The target is baseplate assembly protein GpJ from Pseudomonadota.

Target sequence: MVENALNSENVRPVADRLTVRSAEIIPYRVEATIFLYPGPEAEPVMAAAKASLQKYIASQTRLGRDIRRSAIFAALHVEGVQRVELASPLADVVLNKTQAASCTQWSVTNGGTDE

Starting binder, a nanobody numbered sequentially along its chain: EVQLVESGGGVVQPGGSLRLSCAASGFIFRNYNMYWYRQAAGIERELIASIFNDDDTEYVKSVKGRFTISRDNSENTMYLQMNSLRAEDTGLYYCAKKKKNGGFVESGSRRALYYWGQGTLVTVSS

This is the structural model for those sequences.
Amino acid sequence: MVENALNSENVRPVADRLTVRSAEIIPYRVEATIFLYPGPEAEPVMAAAKASLQKYIASQTRLGRDIRRSAIFAALHVEGVQRVELASPLADVVLNKTQAASCTQWSVTNGGTDE
Amino acid sequence: EVQLVESGGGVVQPGGSLRLSCAASGFIFRNYNMYWYRQAAGIERELIASIFNDDDTEYVKSVKGRFTISRDNSENTMYLQMNSLRAEDTGLYYCAKKKKNGGFVESGSRRALYYWGQGTLVTVSS
């Protein structure tokens, strides 16, 4: 055995007891349709809405961070969006201190212009 | 051609139960999320329950715990089991399927985004 192999084991993490995995992951999904004002190309607006939603999703991956329908509406309501309809989640995802939300899938559909 | 046909509606006393069915054809049923909407007289249709293509389900607060949405992919049929019915549950019940999962639809109307059945009437009266 190489002497360095024994010395490299001198500094080890503390036993697994200290790495308790107590967090519960609560899955959710986002299914939304956005309606646009008449005007500029839809693609930049859709891209901005999707990017804003992804930022919200990422910011809410911490323990105890609720998923609020109102926050999702706000995230999707970027410049050019007239209104948002949200088919999922149908209720807020309220978490305690030992739970974290995880978005398992999302979709944002262009509903066109609301005449 | 996509077709959705609801059945199972009727008259029931408060506290009673009904089971609605939605027979679907014209698309690969198991690949699509399916929805139940209801419409009381004089108001817009409201989404009350969803079942996703992975069989996960969601409910609005007013029906959660009383209604159960389910699907049978071998029979291309979605169901809504309605228990502990109340007078405010009276209305036309529609099943719905989105025309596309994402993408663009020429019309901005909510009705134009979905295929709809004809509806089945549920009346809860004492």

All structures and binding effects described here are predicted by computation, not measured.

Carrying D54Q in CDR2, the binder forms a predicted interaction with the target that roughly matches that of the starting design. Binder D54 makes a salt bridge with target R29, whereas the neutral glutamine has no lasting contact with the target. Binder D56 also pairs with R29, which may be why the charge at position 54 can be spared here. The starting design is retained.

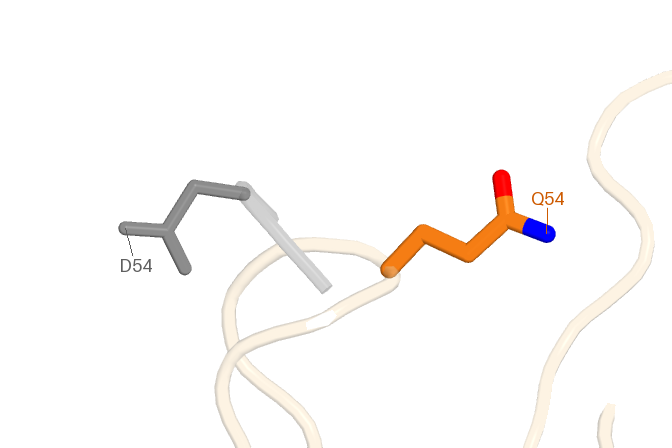
D54Q, with the old binder laid onto the new pose, the old side chain gray and the new one orange; target residues, blue in the close-ups, are too distant to be drawn here. These views use one predicted model apiece and draw its polar contacts as dashes; the discussion ignores those that don't recur across predictions.

The predicted consequence of E58V, also in CDR2, is weakened binding. Binder E58 hydrogen bonds to target S88 and to the backbone of L90, and it lies against S88, P89 and L90, where a strand gives way to a loop. Valine's side chain cannot form hydrogen bonds, a likely reason for the loss, although the variant cannot be placed reliably enough to show its contacts. The mutation is dropped.

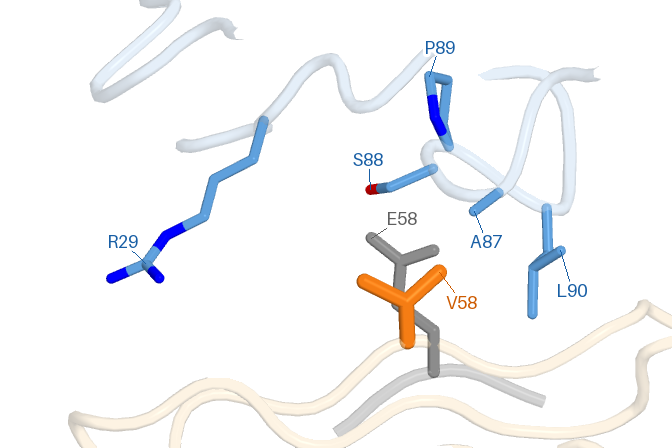
E58V beside target R29, A87, S88, P89 and L90.

What G108Q in CDR3 is expected to produce is essentially unaltered binding. Binder G108 makes a backbone-to-backbone hydrogen bond with target T113, and the glutamine also hydrogen bonds to T113. One polar link seems to stand in for another, and this target loop apparently leaves room for a side chain. The starting design remains the best so far.

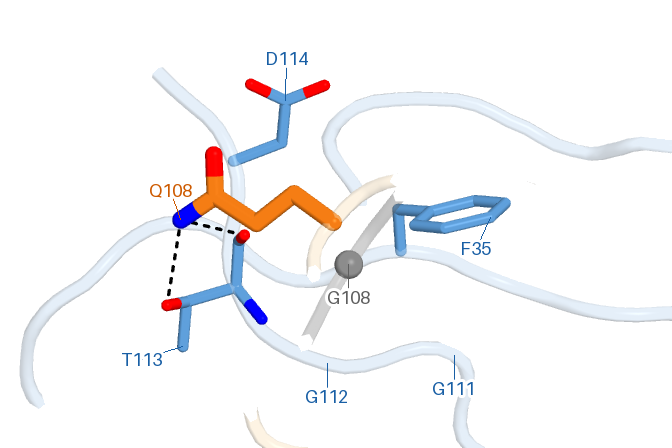
G108Q with target F35 and the stretch from G111 to D114.

Predicted affinity for the design combining E58R with K98Y goes down. Arginine reverses the charge of the binder residue that hydrogen bonds to target S88 and L90. Tyrosine replaces a CDR3 lysine that forms a salt bridge with target E31 and a hydrogen bond with T33. Either change could be costly, but the design has no dependable modelled pose and does not separate their effects. Neither is kept.

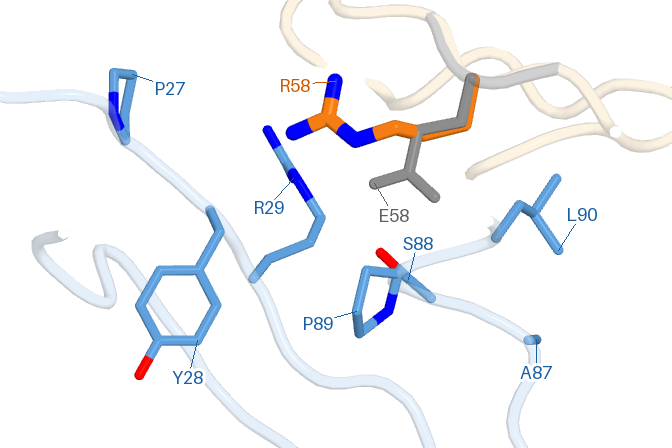
E58R, with the variant laid onto the earlier design's pose, near target P27 to R29 and A87 to L90.

With K98H alone, the binder's computed interaction with the target is weaker than that of the best design so far. The long, positively charged lysine reaches both E31 and T33 on a target strand. Histidine is shorter and mostly uncharged at neutral pH, so it is probably a poor partner for the glutamate. This is an inference from the old contacts, since the variant's placement is uncertain. K98 stays.

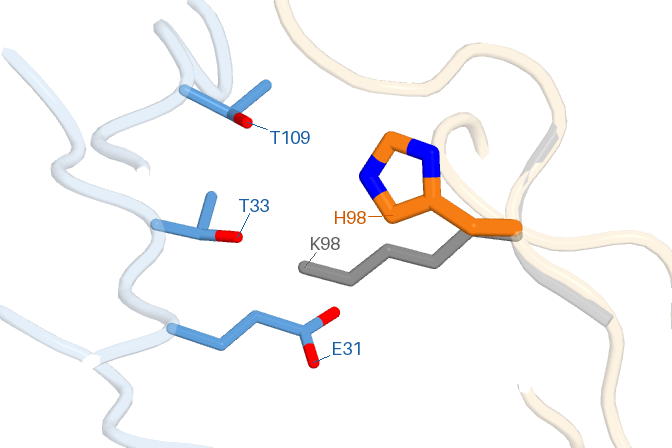
K98H with target E31, T33 and T109.

The modelled consequence of G108P is preserved binding. The backbone hydrogen bond between binder G108 and target T113 disappears, and proline only grazes target G111, T113, D114 and E115. Elsewhere, binder Y35 gains packing against target E31. That a rigid proline can replace a flexible glycine suggests that little depends on this hydrogen bond. With nothing gained overall, the glycine is retained.

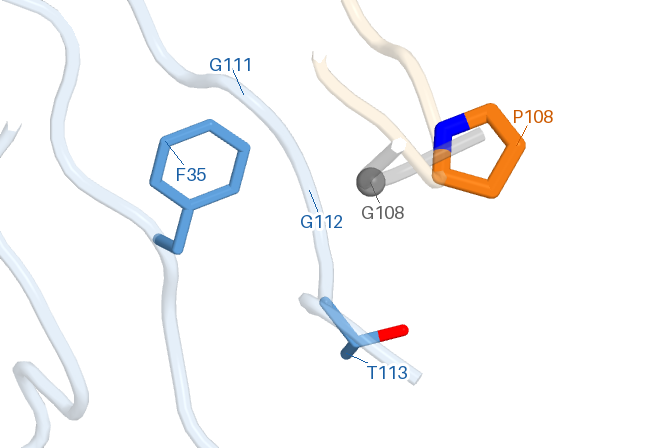
G108P near target F35, G111, G112 and T113.

What E58D produces, according to the prediction, is tighter binding. The aspartate keeps the hydrogen bonds to target S88 and the L90 backbone and still rests against P89 and L90, though it no longer packs against S88. Binder S50 also gains a hydrogen bond to the backbone of target A87. Aspartate offers the same carboxylate on a side chain one methylene shorter, which may let CDR2 settle closer to the target with less flexibility to lose. This becomes the best design so far.

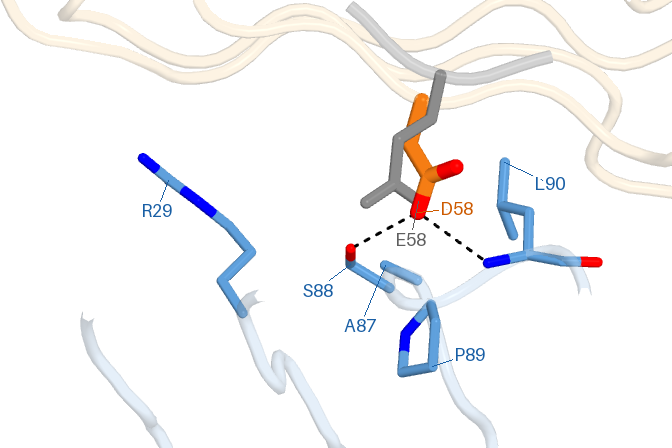
E58D beside target R29, A87, S88, P89 and L90.

Predicted affinity stays about the same when G102P and R111D are added to CDR3 of the E58D design. Binder position 102 only brushes target T109 as either glycine or proline, and position 111 has no stable target contact with either charge. The neighboring binder R110 loses its salt bridge with target E85, which suggests that this pairing is dispensable in this setting. Neither mutation is carried forward.

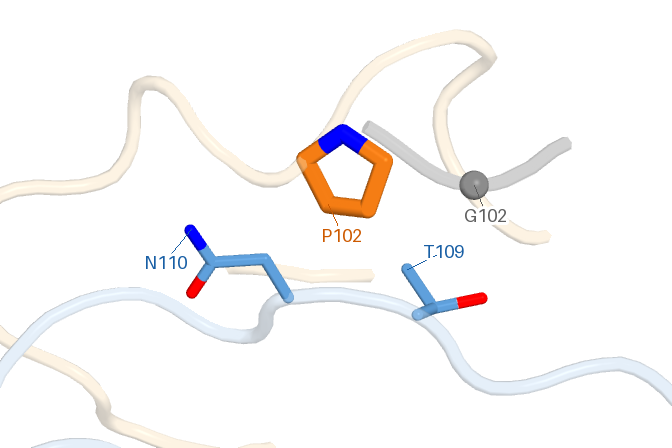
G102P, with the old binder laid onto the new pose, near target T109 and N110.

Carrying D56H and E106R, the binder forms a predicted interaction that is stronger than that of the best design so far. In CDR2, histidine gives up the aspartate's salt bridge with target R29 but continues to pack against it. In CDR3, position 106 only skims target T113 before and after. Elsewhere, binder N33 gains a hydrogen bond to target E31, and binder F52 gains packing against target Q105.

A ring can lie favorably against the flat guanidinium group of arginine, so position 56 is a plausible source of the gain, but this design isolates neither mutation. Both join E58D in the new best design so far.

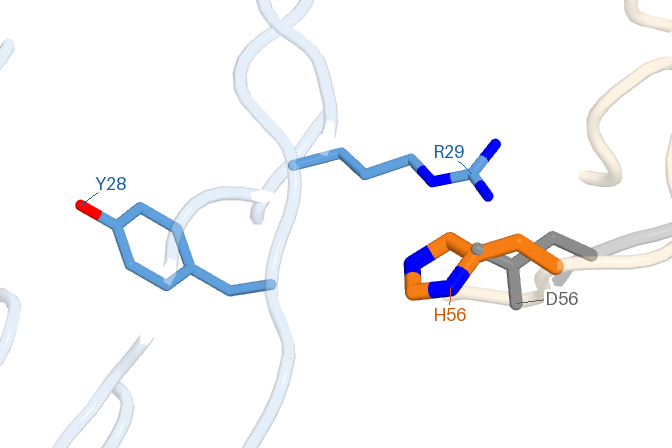
D56H with target Y28 and R29.

The expected consequence of Y59F together with L113K is weakened binding. Binder position 59, in CDR2, has only marginal contact with target L90 and A91 in either form. Binder L113, in CDR3, packs against target F35 and G111, while the lysine lies against F35 and E85 and forms a salt bridge with E85. The pose shifts, and binder R110 loses its own bridge to E85. Lysine may simply take over an existing partner while suiting the aromatic F35 less well than leucine, though a contribution from Y59F cannot be excluded. Both mutations are discarded.

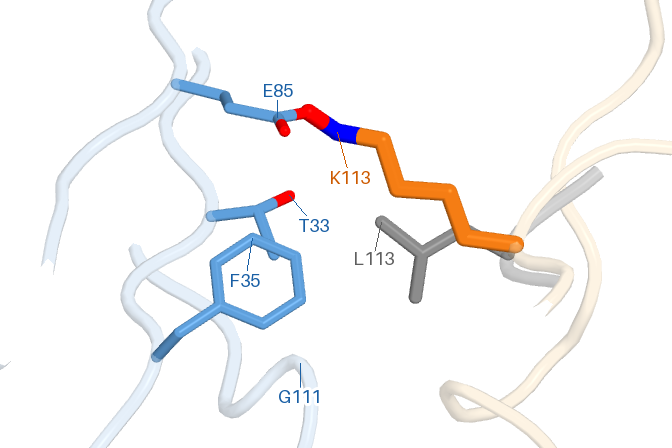
L113K among target T33, F35, E85 and G111.

What V105S produces in the model is essentially unchanged binding. This CDR3 residue hardly reaches target T113, whether it is valine or serine. Exchanging a hydrophobic side chain for a polar one probably matters little when so little of either meets the target. The valine is kept.

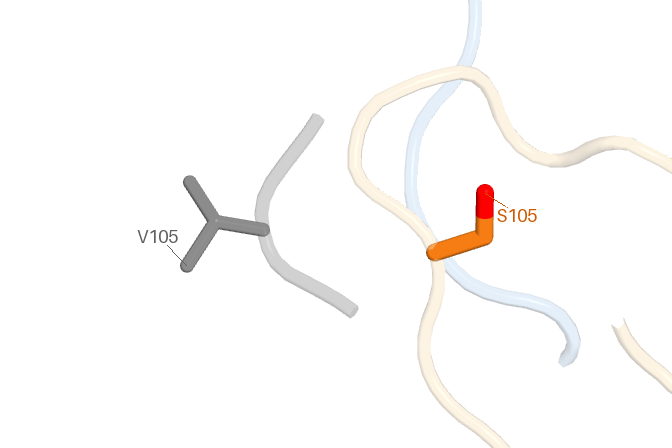
V105S, with the old binder laid onto the new pose and no target residue near enough to draw.

Predicted affinity for the H56S design falls sharply. Binder H56 packs against target R29, which the small serine scarcely reaches, and binder F52 loses its packing against target Q105. A new hydrogen bond from binder K98 to target T109 does not make up the difference. Position 56 appears to need a side chain that can engage the arginine, and the histidine is retained.

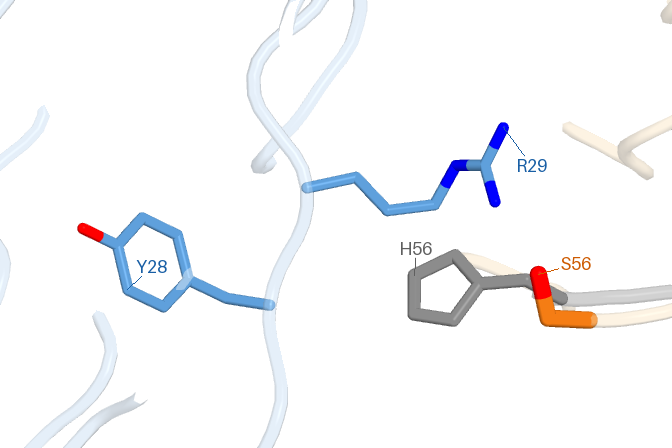
H56S with target Y28 and R29.

Bearing Y35T and G108D, the binder has a computed interaction far weaker than that of the best design so far. Binder Y35, in CDR1, hydrogen bonds to target E31 and packs against it, and threonine is probably too short to do the same. The backbone of binder G108 at this stage hydrogen bonds to target R83. The earlier tolerance of glutamine and proline at 108 casts suspicion on Y35T, but aspartate could also be unwelcome near the target's acidic D114 and E115. No reliable pose emerges to settle the matter, and neither mutation is kept.

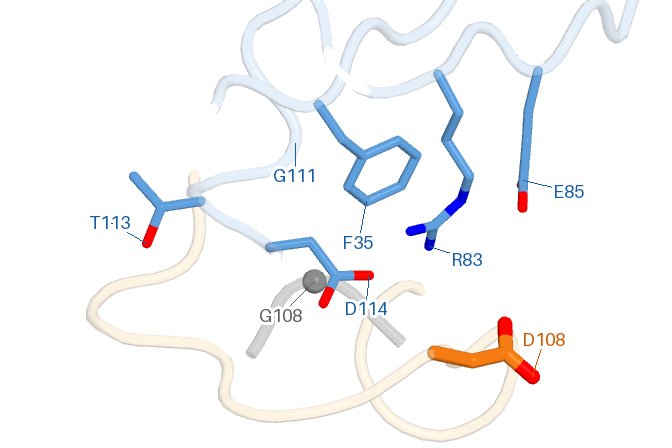
G108D, with the variant laid onto the earlier design's pose, near target F35, R83, E85, G111, T113 and D114.

The predicted consequence of G102P on its own is preserved binding. Binder G102 now makes only glancing contact with target G111, and proline packs against that residue. The added contact brings no clear benefit, in keeping with the earlier design that included this mutation. The best design so far is unchanged.

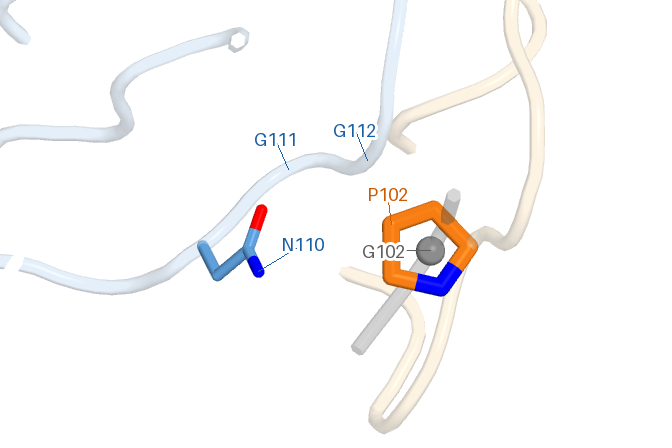
G102P beside target N110, G111 and G112.

What H56T and G102S are predicted to produce together is weaker binding. Threonine keeps only a trace of the histidine's contact with target R29, and serine at 102 loses the glycine's faint contact with target G111. As with H56S, binder F52 ceases to pack against target Q105 while binder K98 gains a hydrogen bond to target T109. The repeated pattern points toward the loss of the ring at 56, although G102S is not tested separately. Both mutations are set aside.

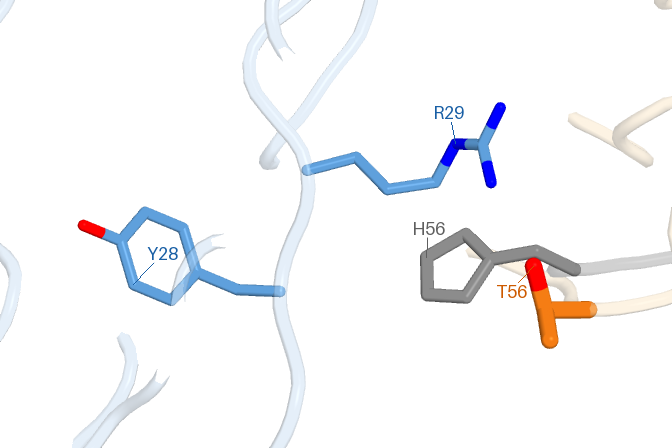
H56T with target Y28 and R29.

Predicted affinity for the D54S design drops steeply. The salt bridge from binder D54 to target R29 becomes a hydrogen bond from a neutral serine. The hydrogen bond from binder N33 to target E31 is also lost, as is the packing of binder F52 against target Q105.

D54Q removes the same charge without a predicted penalty, but it does so in a binder that still has D56. With histidine at 56, D54 is the remaining acidic partner for R29 and may have become much more important, although serine and glutamine could also differ in their own right. D54 stays.

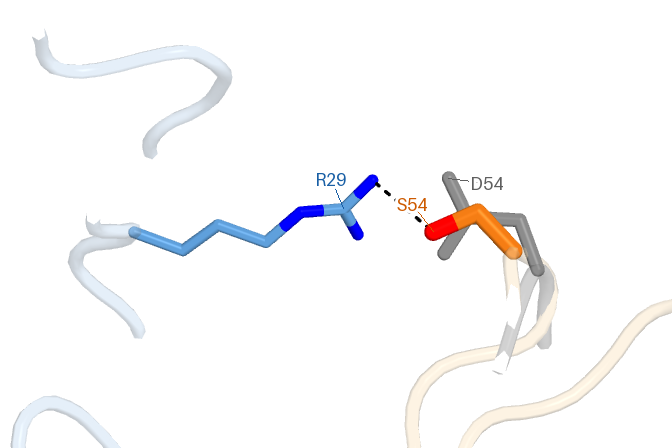
D54S with target R29.

Carrying H56Y, the binder forms a modelled interaction that is stronger than that of the best design so far. Where histidine packs against target R29, tyrosine packs against both Y28 and R29 and hydrogen bonds to the R29 backbone. Binder Y35 also gains packing against target A87. The larger ring and its hydroxyl seem to make fuller use of a surface that serine and threonine hardly reach. H56Y is carried forward.

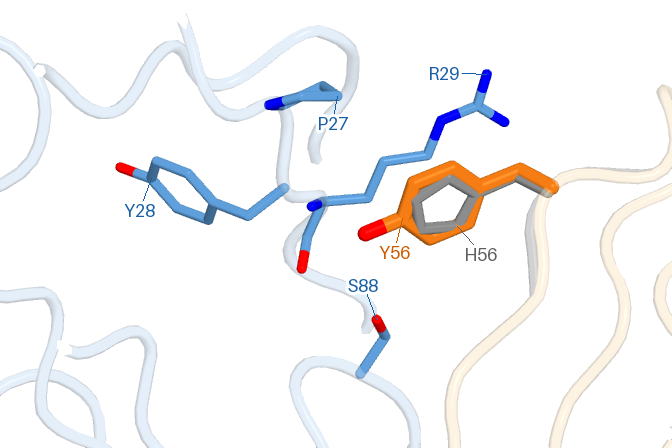
H56Y among target P27, Y28, R29 and S88.

The computed consequence of adding S50D in CDR2 is roughly preserved binding. Binder S50 hydrogen bonds to the backbone of target A87, whereas aspartate loses that bond and puts a negative charge near target E31. Binder Y35 also loses its packing against A87. These changes look unfavorable, so the contacts do not explain the neutral result. The serine is retained.

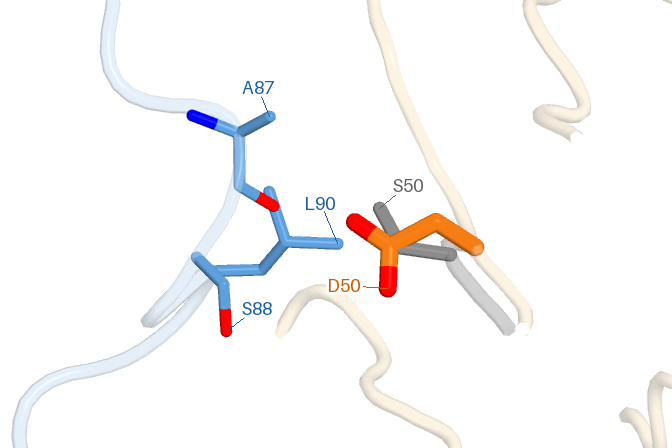
S50D near target A87, S88 and L90.

The best design overall differs from the start by D56Y, E58D and E106R, and it is predicted to bind far better than the starting nanobody.

Final sequence: EVQLVESGGGVVQPGGSLRLSCAASGFIFRNYNMYWYRQAAGIERELIASIFNDDYTDYVKSVKGRFTISRDNSENTMYLQMNSLRAEDTGLYYCAKKKKNGGFVRSGSRRALYYWGQGTLVTVSS

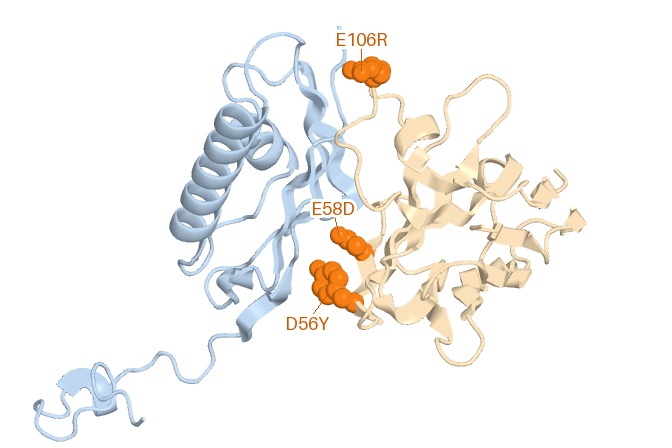
The whole final complex, with the target pale blue, the binder pale orange and the side chains that differ from the start shown as orange spheres.

The predictions favor a binder whose CDR2 engages both target R29 and the stretch from A87 to L90. Around R29, they favor an aspartate at binder position 54 to pair with the charge and an aromatic ring at 56, with tyrosine the best of those tried, alongside the packing of binder F52. At position 58 they favor the short carboxylate of aspartate, which hydrogen bonds to target S88 and the L90 backbone. The binder's framework residues L47 and V60 add hydrophobic contact with L90, though neither is varied here.

Around target E31, the favored arrangement is a long, positive lysine at binder position 98, supported by hydrogen bonds from binder N33 and Y35. Binder L113 supplies a hydrophobic partner for target F35. The evidence for keeping Y35 and L113 comes from paired mutations, and R106 is never tested alone.

The changes to avoid, by these predictions, are small polar residues such as serine at 56, valine at 58, histidine at 98, and serine in place of the acid at 54 once position 56 is no longer acidic. Single mutations at binder positions 102, 105 and 108, near the target's C-terminal loop, leave predicted binding about the same, so the clearest gains lie in fitting side-chain length and shape at positions 56 and 58.